Nanobody variants against a Lactobacillus helveticus inorganic pyrophosphatase domain-containing protein

The target is an inorganic pyrophosphatase domain-containing protein from Lactobacillus helveticus.

Target sequence: MLEDNVRFWQLLDHLINDSKIVIDRSKGSRHPRFHEIVYPLDYGYLNRTTSSDDEAIDVFIGSNAVKKLTAVIITVDIMKKDSEIKLLLGCSKEEKTALDFCNQTDNMQGILVSRKYK

Starting nanobody, numbered sequentially rather than by an antibody scheme: DVQLVESGGGLVQPGGSLRLSCAASGFTFSDYAMGWFRQAPGKEREFIGAIAAETGLEFYAISEKGRFTISRDNSKNTLYLQMNSLRPEDTAVYYCAKYGGGFSFSSPELLYWGQGTLVTVSS

Predicted complex (target, then binder):
Amino acid sequence: MLEDNVRFWQLLDHLINDSKIVIDRSKGSRHPRFHEIVYPLDYGYLNRTTSSDDEAIDVFIGSNAVKKLTAVIITVDIMKKDSEIKLLLGCSKEEKTALDFCNQTDNMQGILVSRKYK
Amino acid sequence: DVQLVESGGGLVQPGGSLRLSCAASGFTFSDYAMGWFRQAPGKEREFIGAIAAETGLEFYAISEKGRFTISRDNSKNTLYLQMNSLRPEDTAVYYCAKYGGGFSFSSPELLYWGQGTLVTVSS
């Protein structure tokens, strides 16, 4: 069993640090198609200054003053027929909130993987 | 007391550029995330972008896609907004903001604002 995934997390840190973050759903705003769904956190994606316009990586932005990568959620979406990684920046108090948001429809389920810094 | 003083606004032609500055005092500048908001006549105050304290990560509203760059100089207690490819729709009063702990970047409830600087983009 792998005890640490230091290189995986370091590569994600590098990707984040090379990117600018675009917030396209504000905390408290409603989902455009499923109006009963409210975003519990600022939500957006990693923009690249030179990247393709295809698959931007989604991020949740939590309430910690320090916006560092603390976890990821890996999702399977049966309607989109895809699996995605969603990054949690500054979300040490909001991991369950973000996961519950991902799991609130029958179409998508996620698992949370928390980062170990030491 | 927290004081934020914006400057650098003015009249600019479409396609032009401006660099806004925000001089901060009354707190340890390097410890806090800072942001820019704007308010056009008759509109609600709109989030533009923010920069985190420790990580220096830059956050932007989707509406500004690539035209604006936020930066900070902790040695001068100054926040900057570089605005390129300006359009008449960018005409607004631009506000510097200080975030507190336990906050959302896009939520105004936990922010301290400056007095604003007017940017007018007109032919």
């Amino acid at each position: 069993m792998l005890e640490d995934n230091v290189r995986f997390w370091q590569l994600l840190d590098h990707l984040i640090n090379d990117s600018k973050i675009v917030i396209d759903r504000s905390k408290g705003s409603r989902h455009p198609r499923f109006h009963e769904i409210v975003y519990p956190l600022d939500y957006g994606y990693l923009n690249r200054t030179t990247s393709s316009d295809d698959e931007a990586i989604d991020v949740f932005i939590g309430s910690n003053a320090v916006k560092k990568l603390t976890a990821v959620i890996i999702t399977v979406d049966i309607m989109k027929k895809d699996s995605e990684i969603k990054l949690l920046l500054g979300c040490s108090k909001e991991e369950k909130t973000a996961l519950d948001f991902c799991n609130q429809t029958d179409n998508m389920q996620g698992i949370l993987v928390s980062r170990k810094y030491k | 007391d927290v004081q934020l003083v914006e400057s650098g606004g003015g009249l600019v032609q479409p396609g032009g550029s401006l660099r806004l500055s925000c001089a901060a005092s009354g707190f340890t500048f390097s410890d806090y995330a800072m942001g820019w908001f704007r308010q056009a006549p008759g509109k609600e105050r709109e989030f533009i972008g923010a920069i985190a304290a420790e990580t220096g990560l830059e956050f932007y509203a989707i509406s500004e896609k690539g035209r604006f760059t936020i930066s900070r100089d902790n040695s001068k207690n100054t926040l900057y907004l570089q605005m390129n490819s300006l359009r008449p729709e960018d005409t607004a009063v631009y506000y510097c903001a200080k975030y507190g702990g336990g906050f959302s970047f896009s939520s105004p409830e936990l922010l301290y604002w400056g007095q604003g600087t007017l940017v007018t983009v007109s032919s």

All structures and outcomes described here are computed predictions, and none comes from a measurement.

The first candidate carries Phe59Met in CDR2 of the binder and is computed to be unfavorable relative to the starting design. Phe59 lies against target Ile21, Ile23, Ile61 and Lys67, whereas methionine keeps only the contact with Ile21. A narrow, flexible chain probably covers this largely hydrophobic patch less well than a flat ring. The starting design remains the parent, meaning the best design so far, on which the next candidate is built and against which it is judged.

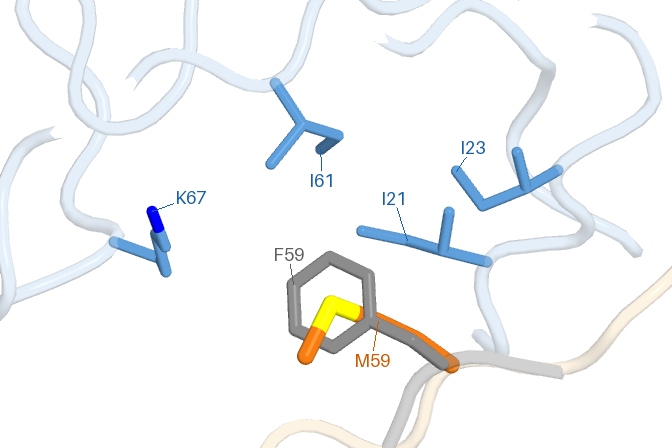
Phe59Met beside target Ile21, Ile23, Ile61 and Lys67, with the old side chain in gray, the new one in orange and target residues in blue. The close-ups each come from a single predicted structure, whose polar contacts are dashed; the discussion ignores those that don't recur across predictions.

Phe103Trp, in CDR3, is computed to be about neutral. Phe103 only grazes target Gly62, Ser63 and Lys67. Tryptophan rests against Ala65 and Lys67, forms a main-chain hydrogen bond with Ser63 and adds a backbone-mediated bond to Lys67. These extra contacts bring no net advantage, and the parent is unchanged.

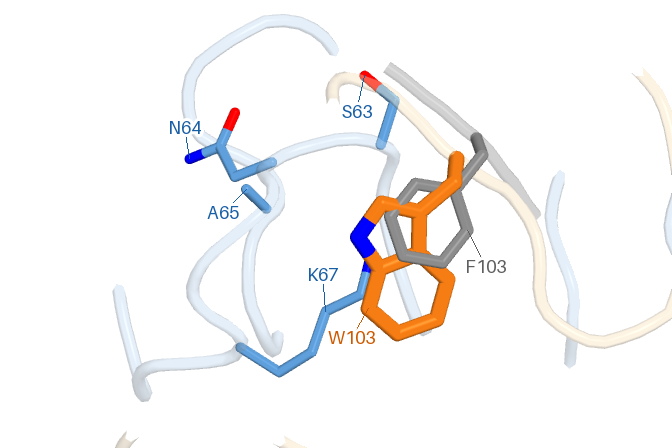
Phe103Trp with target Ser63, Asn64, Ala65 and Lys67.

At the same position, Phe103Arg is strongly disfavored by the calculation. The light contacts of phenylalanine have no counterpart to examine, because the variant cannot be placed reliably on the target. One possible cause is repulsion between the new positive charge and target Lys67. The mutation is dropped.

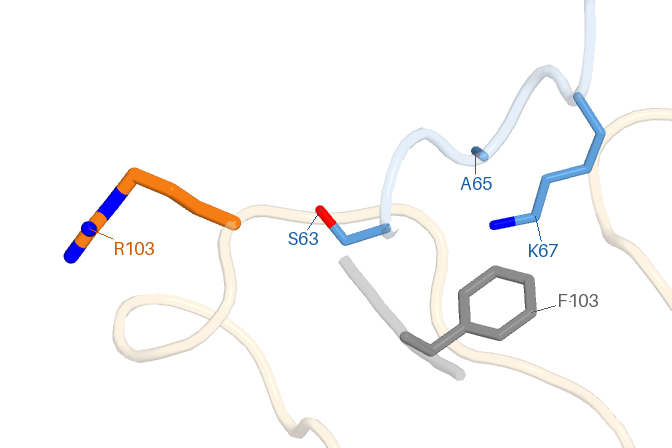
Phe103Arg overlaid on the parent's pose, with target Ser63, Ala65 and Lys67.

The neighboring CDR3 mutation Ser104Glu makes essentially no difference to the calculation. Serine sits against target Lys27 and hydrogen-bonds to Asp42. Glutamate stays against Lys27 and forms a salt bridge with it, but gives up the bond to Asp42. One polar interaction appears to compensate for the other, and the parent keeps serine.

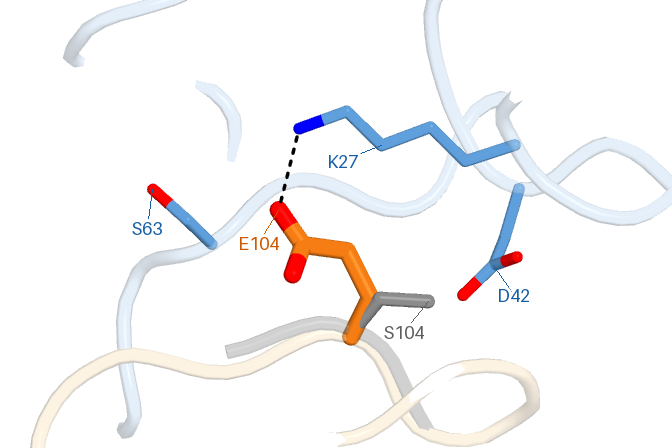
Ser104Glu with target Lys27, Asp42 and Ser63.

Ser106Thr, also in CDR3, is computed to be favorable. Serine offers only a hydrogen bond to target Asp42. Threonine preserves that bond, adds another to Ser26 and makes close contact with Ile23 and Asp42. Its extra methyl group plausibly fills space at the edge of the hydrophobic patch while the hydroxyl continues to serve the polar loop residues. This candidate becomes the parent.

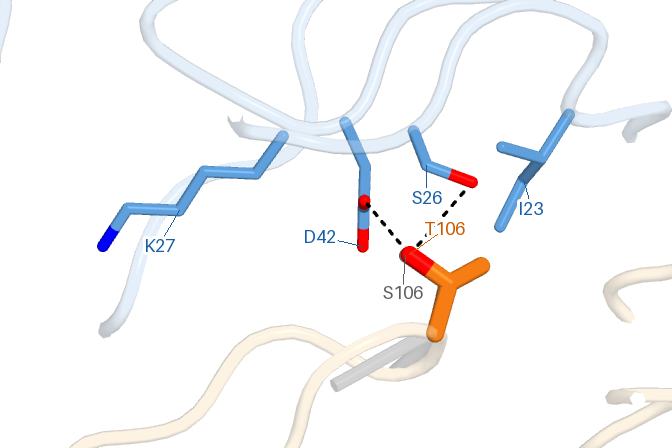
Ser106Thr with target Ile23, Ser26, Lys27 and Asp42.

On the new parent, the calculation strongly disfavors Ser104Lys. Serine contacts target Lys27 and bonds to Asp42, but no dependable arrangement of the complex emerges with lysine. Since glutamate is tolerated here and pairs with Lys27, like-charge repulsion from that residue is a reasonable inference, even with the acidic Asp42 nearby. Ser104 stays.

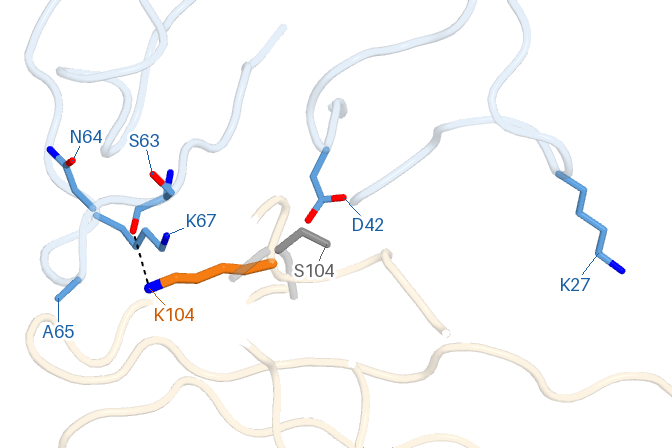
Ser104Lys with target Lys27, Asp42, Ser63 and Lys67 among the residues drawn.

Glu58Met, in CDR2, leaves the computed outcome about where it was. Both residues make the same main-chain hydrogen bond with target Ile21, an interaction that needs no particular side chain. The salt bridge between Glu58 and target Lys20 seen in the starting design is already absent from the parent, which may explain why removing the charge matters little. The mutation is not carried forward.

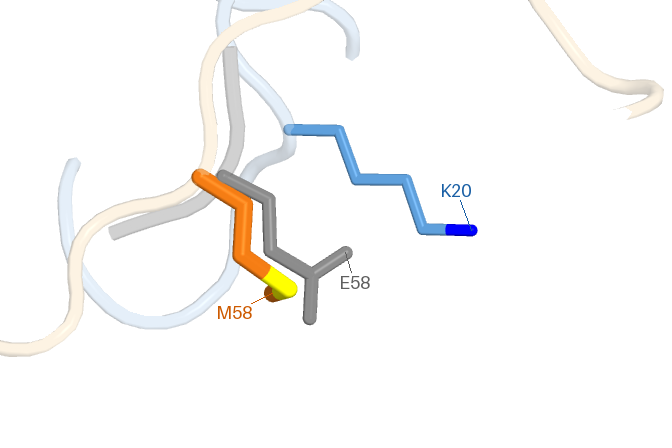
Glu58Met beside target Lys20.

Phe59Asp is computed to be highly unfavorable. The parent's ring covers target Ile21, Ile23, Ile61 and Lys67, while the aspartate variant has no trustworthy modelled position. A short, charged side chain would be costly to bury among isoleucines, and any attraction to Lys67 seems insufficient to offset that. The parent retains phenylalanine.

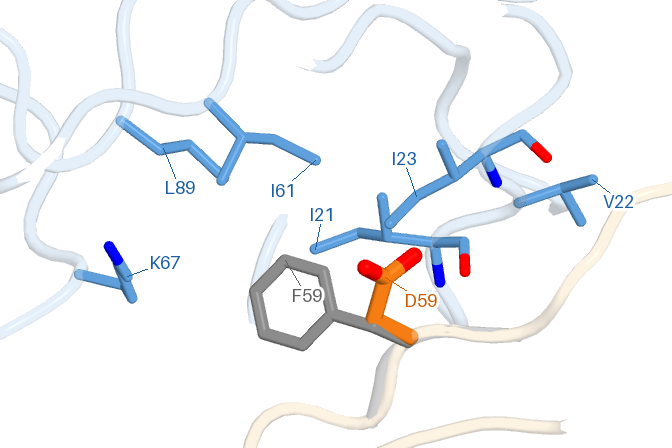
Phe59Asp overlaid on the parent's pose, with target Ile21, Val22, Ile23, Ile61, Lys67 and Leu89.

The candidate with Glu109Ala in CDR3 is disfavored by the calculation. Neither residue makes a persistent contact with the target, so the contacts do not explain the result. An effect on loop shape or overall charge is possible, and Glu109 is kept.

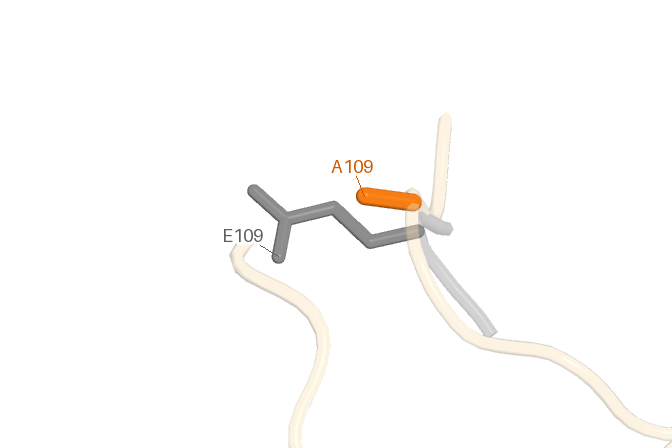
Glu109Ala, with no target residue near enough to be drawn.

Phe103Ala is favored by the calculation. In the current parent, Phe103 leans on target Ala65 and Lys67, whereas alanine merely brushes Ser63. New contacts appear in CDR2 instead: binder Ala52 meets target Lys67, binder Ala53 forms a main-chain hydrogen bond with target Ala65, and binder Thr55 bonds to the backbone of target Val66. Removing the ring may let this target loop settle against CDR2, an opportunity that neither tryptophan nor arginine would offer. The candidate, carrying Ser106Thr and Phe103Ala, becomes the parent.

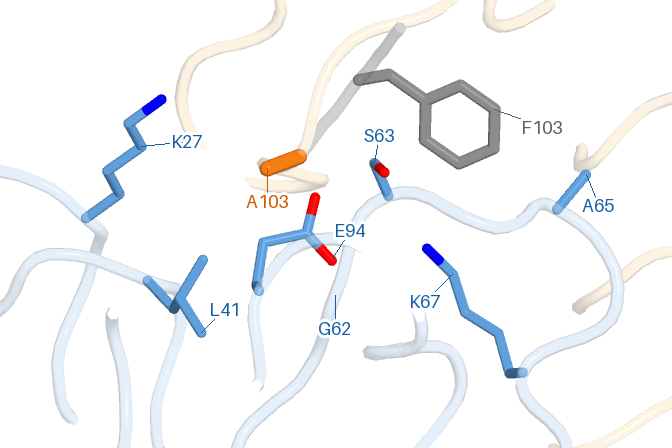
Phe103Ala with surrounding target residues, including Gly62, Ser63, Ala65 and Lys67.

Further along CDR3, Leu111Val is computed to be favorable. Neither leucine nor valine touches the target consistently, although binder Ala53 gains a contact with target Val66. The smaller, beta-branched residue may adjust how the binder's loops sit, but the contacts offer only indirect support for this. The mutation joins the previous two in the parent.

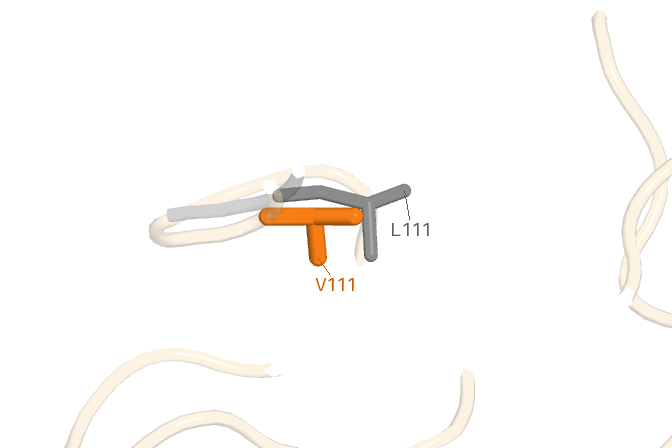
Leu111Val, with no target residue within drawing range.

The calculation disfavors Glu58Arg in CDR2. The main-chain hydrogen bond from this position to target Ile21 gives way to a marginal contact. Binder Ile62 also loses its main-chain bond with target Ile23, and binder Thr106 no longer nestles against target Ser26. A positive charge close to target Lys20 may disturb the backbone pairing along this strand. The parent stands.

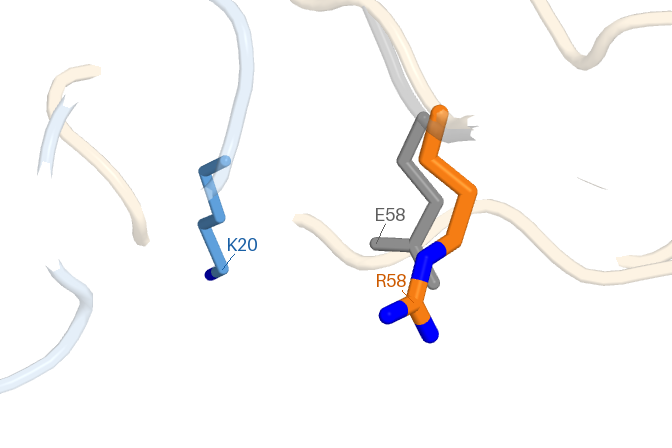
Glu58Arg beside target Lys20.

For Phe59Leu, the computed effect is strongly unfavorable. In this parent the ring reaches target Ile21, Ile23, Ile61, Lys67 and Leu89. Leucine holds on to the isoleucines but misses Lys67 and Leu89. Binder Ala53 also loses its hydrogen bond with target Ala65 and its packing against Ala65 and Val66, while binder Ala103 gains contact with target Ser63. Taken with the methionine and aspartate results, this suggests that the site needs the breadth of the ring as well as its hydrophobicity. Phe59 is retained.

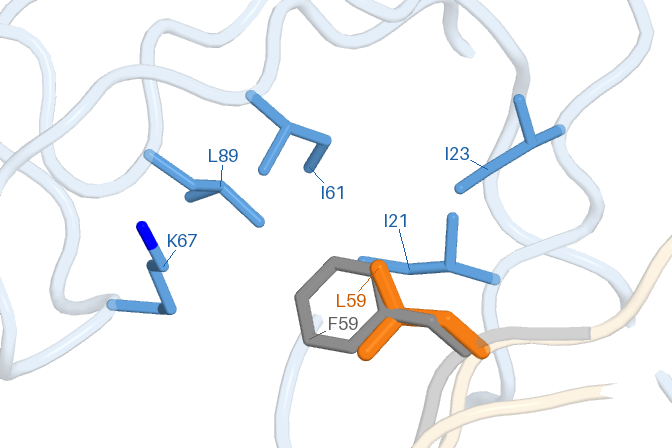
Phe59Leu with target Ile21, Ile23, Ile61, Lys67 and Leu89.

Glu58His is computed to be unfavorable. Histidine maintains the main-chain bond that glutamate makes with target Ile21, but binder Thr106 loses its packing against target Ser26, as it does in the arginine variant. The local contacts do not account for the decline. Given that methionine is tolerated in an earlier parent, a poor fit of histidine beside target Lys20 may matter more than loss of the negative charge. Glutamate stays.

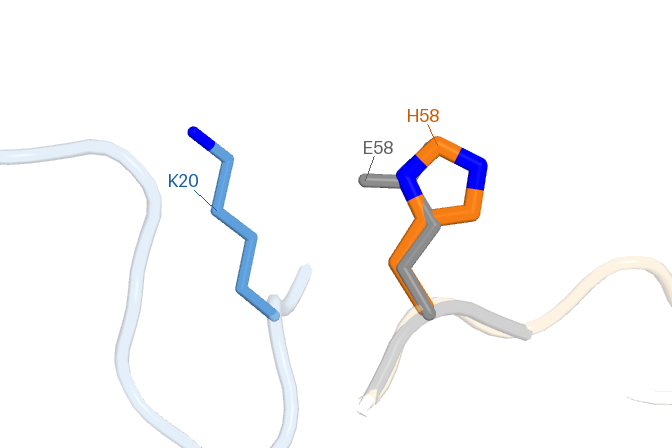
Glu58His beside target Lys20.

In CDR1, Asp31Tyr is neither favored nor disfavored to any clear degree. Both aspartate and tyrosine make only glancing contact with target Ala65, so the position is probably too peripheral for this change in size and charge to matter. The mutation is not adopted.

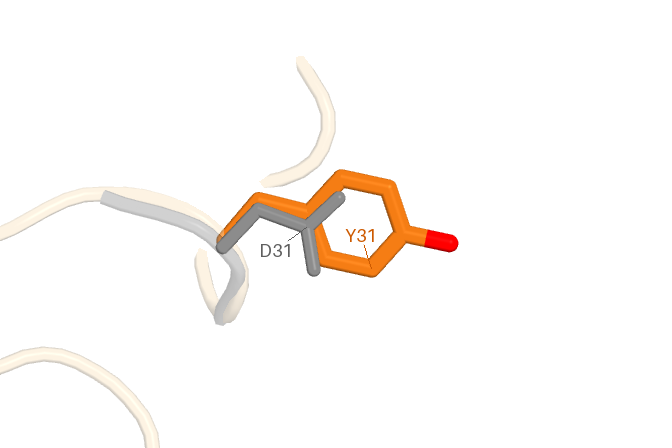
Asp31Tyr, with no target residue close enough to be shown.

The best design overall combines Phe103Ala, Ser106Thr and Leu111Val. It is strongly favored over the starting design by the calculation, and its interface is predicted with confidence.

Final sequence: DVQLVESGGGLVQPGGSLRLSCAASGFTFSDYAMGWFRQAPGKEREFIGAIAAETGLEFYAISEKGRFTISRDNSKNTLYLQMNSLRPEDTAVYYCAKYGGGASFTSPELVYWGQGTLVTVSS

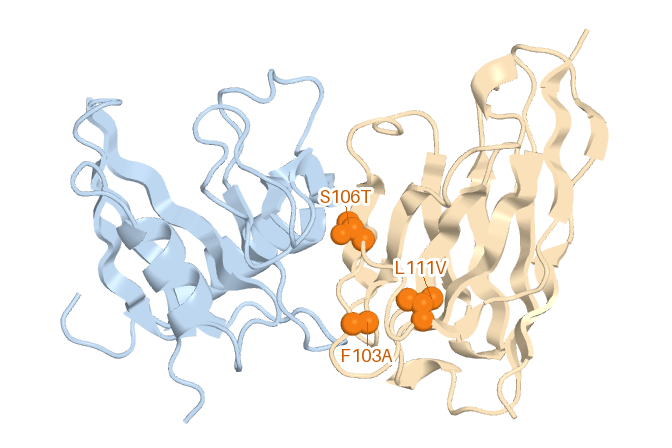
The whole final complex, with the target in pale blue, the binder in pale orange and the side chains that differ from the start as orange spheres.

The predictions favor a binder that pairs its backbone with the target strand containing Ile21 and Ile23 and covers the adjoining hydrophobic surface. Binder Glu58 and the framework residues Tyr60 and Ile62 supply the main-chain hydrogen bonds, while Phe47, Leu57, Phe59 and Phe105 supply nonpolar packing. At binder position 59, phenylalanine is preferred to every replacement tried. At the polar edge formed by target Ser26, Lys27 and Asp42, the calculation favors threonine at binder position 106, where it both packs and hydrogen-bonds, and accepts serine or glutamate at 104. Alanine at 103 and valine at 111 are preferred to the larger starting residues, apparently because they help binder residues 52 to 55 engage the target loop from Ala65 to Lys67.

The changes to avoid in the binder, according to the predictions, are loss of the ring at 59, arginine or histidine at 58, arginine at 103 and lysine at 104. Each of the last three positions lies near a target lysine, which argues against adding positive charge there. Glutamate is also preferred to alanine at binder position 109, although no direct contact shows why.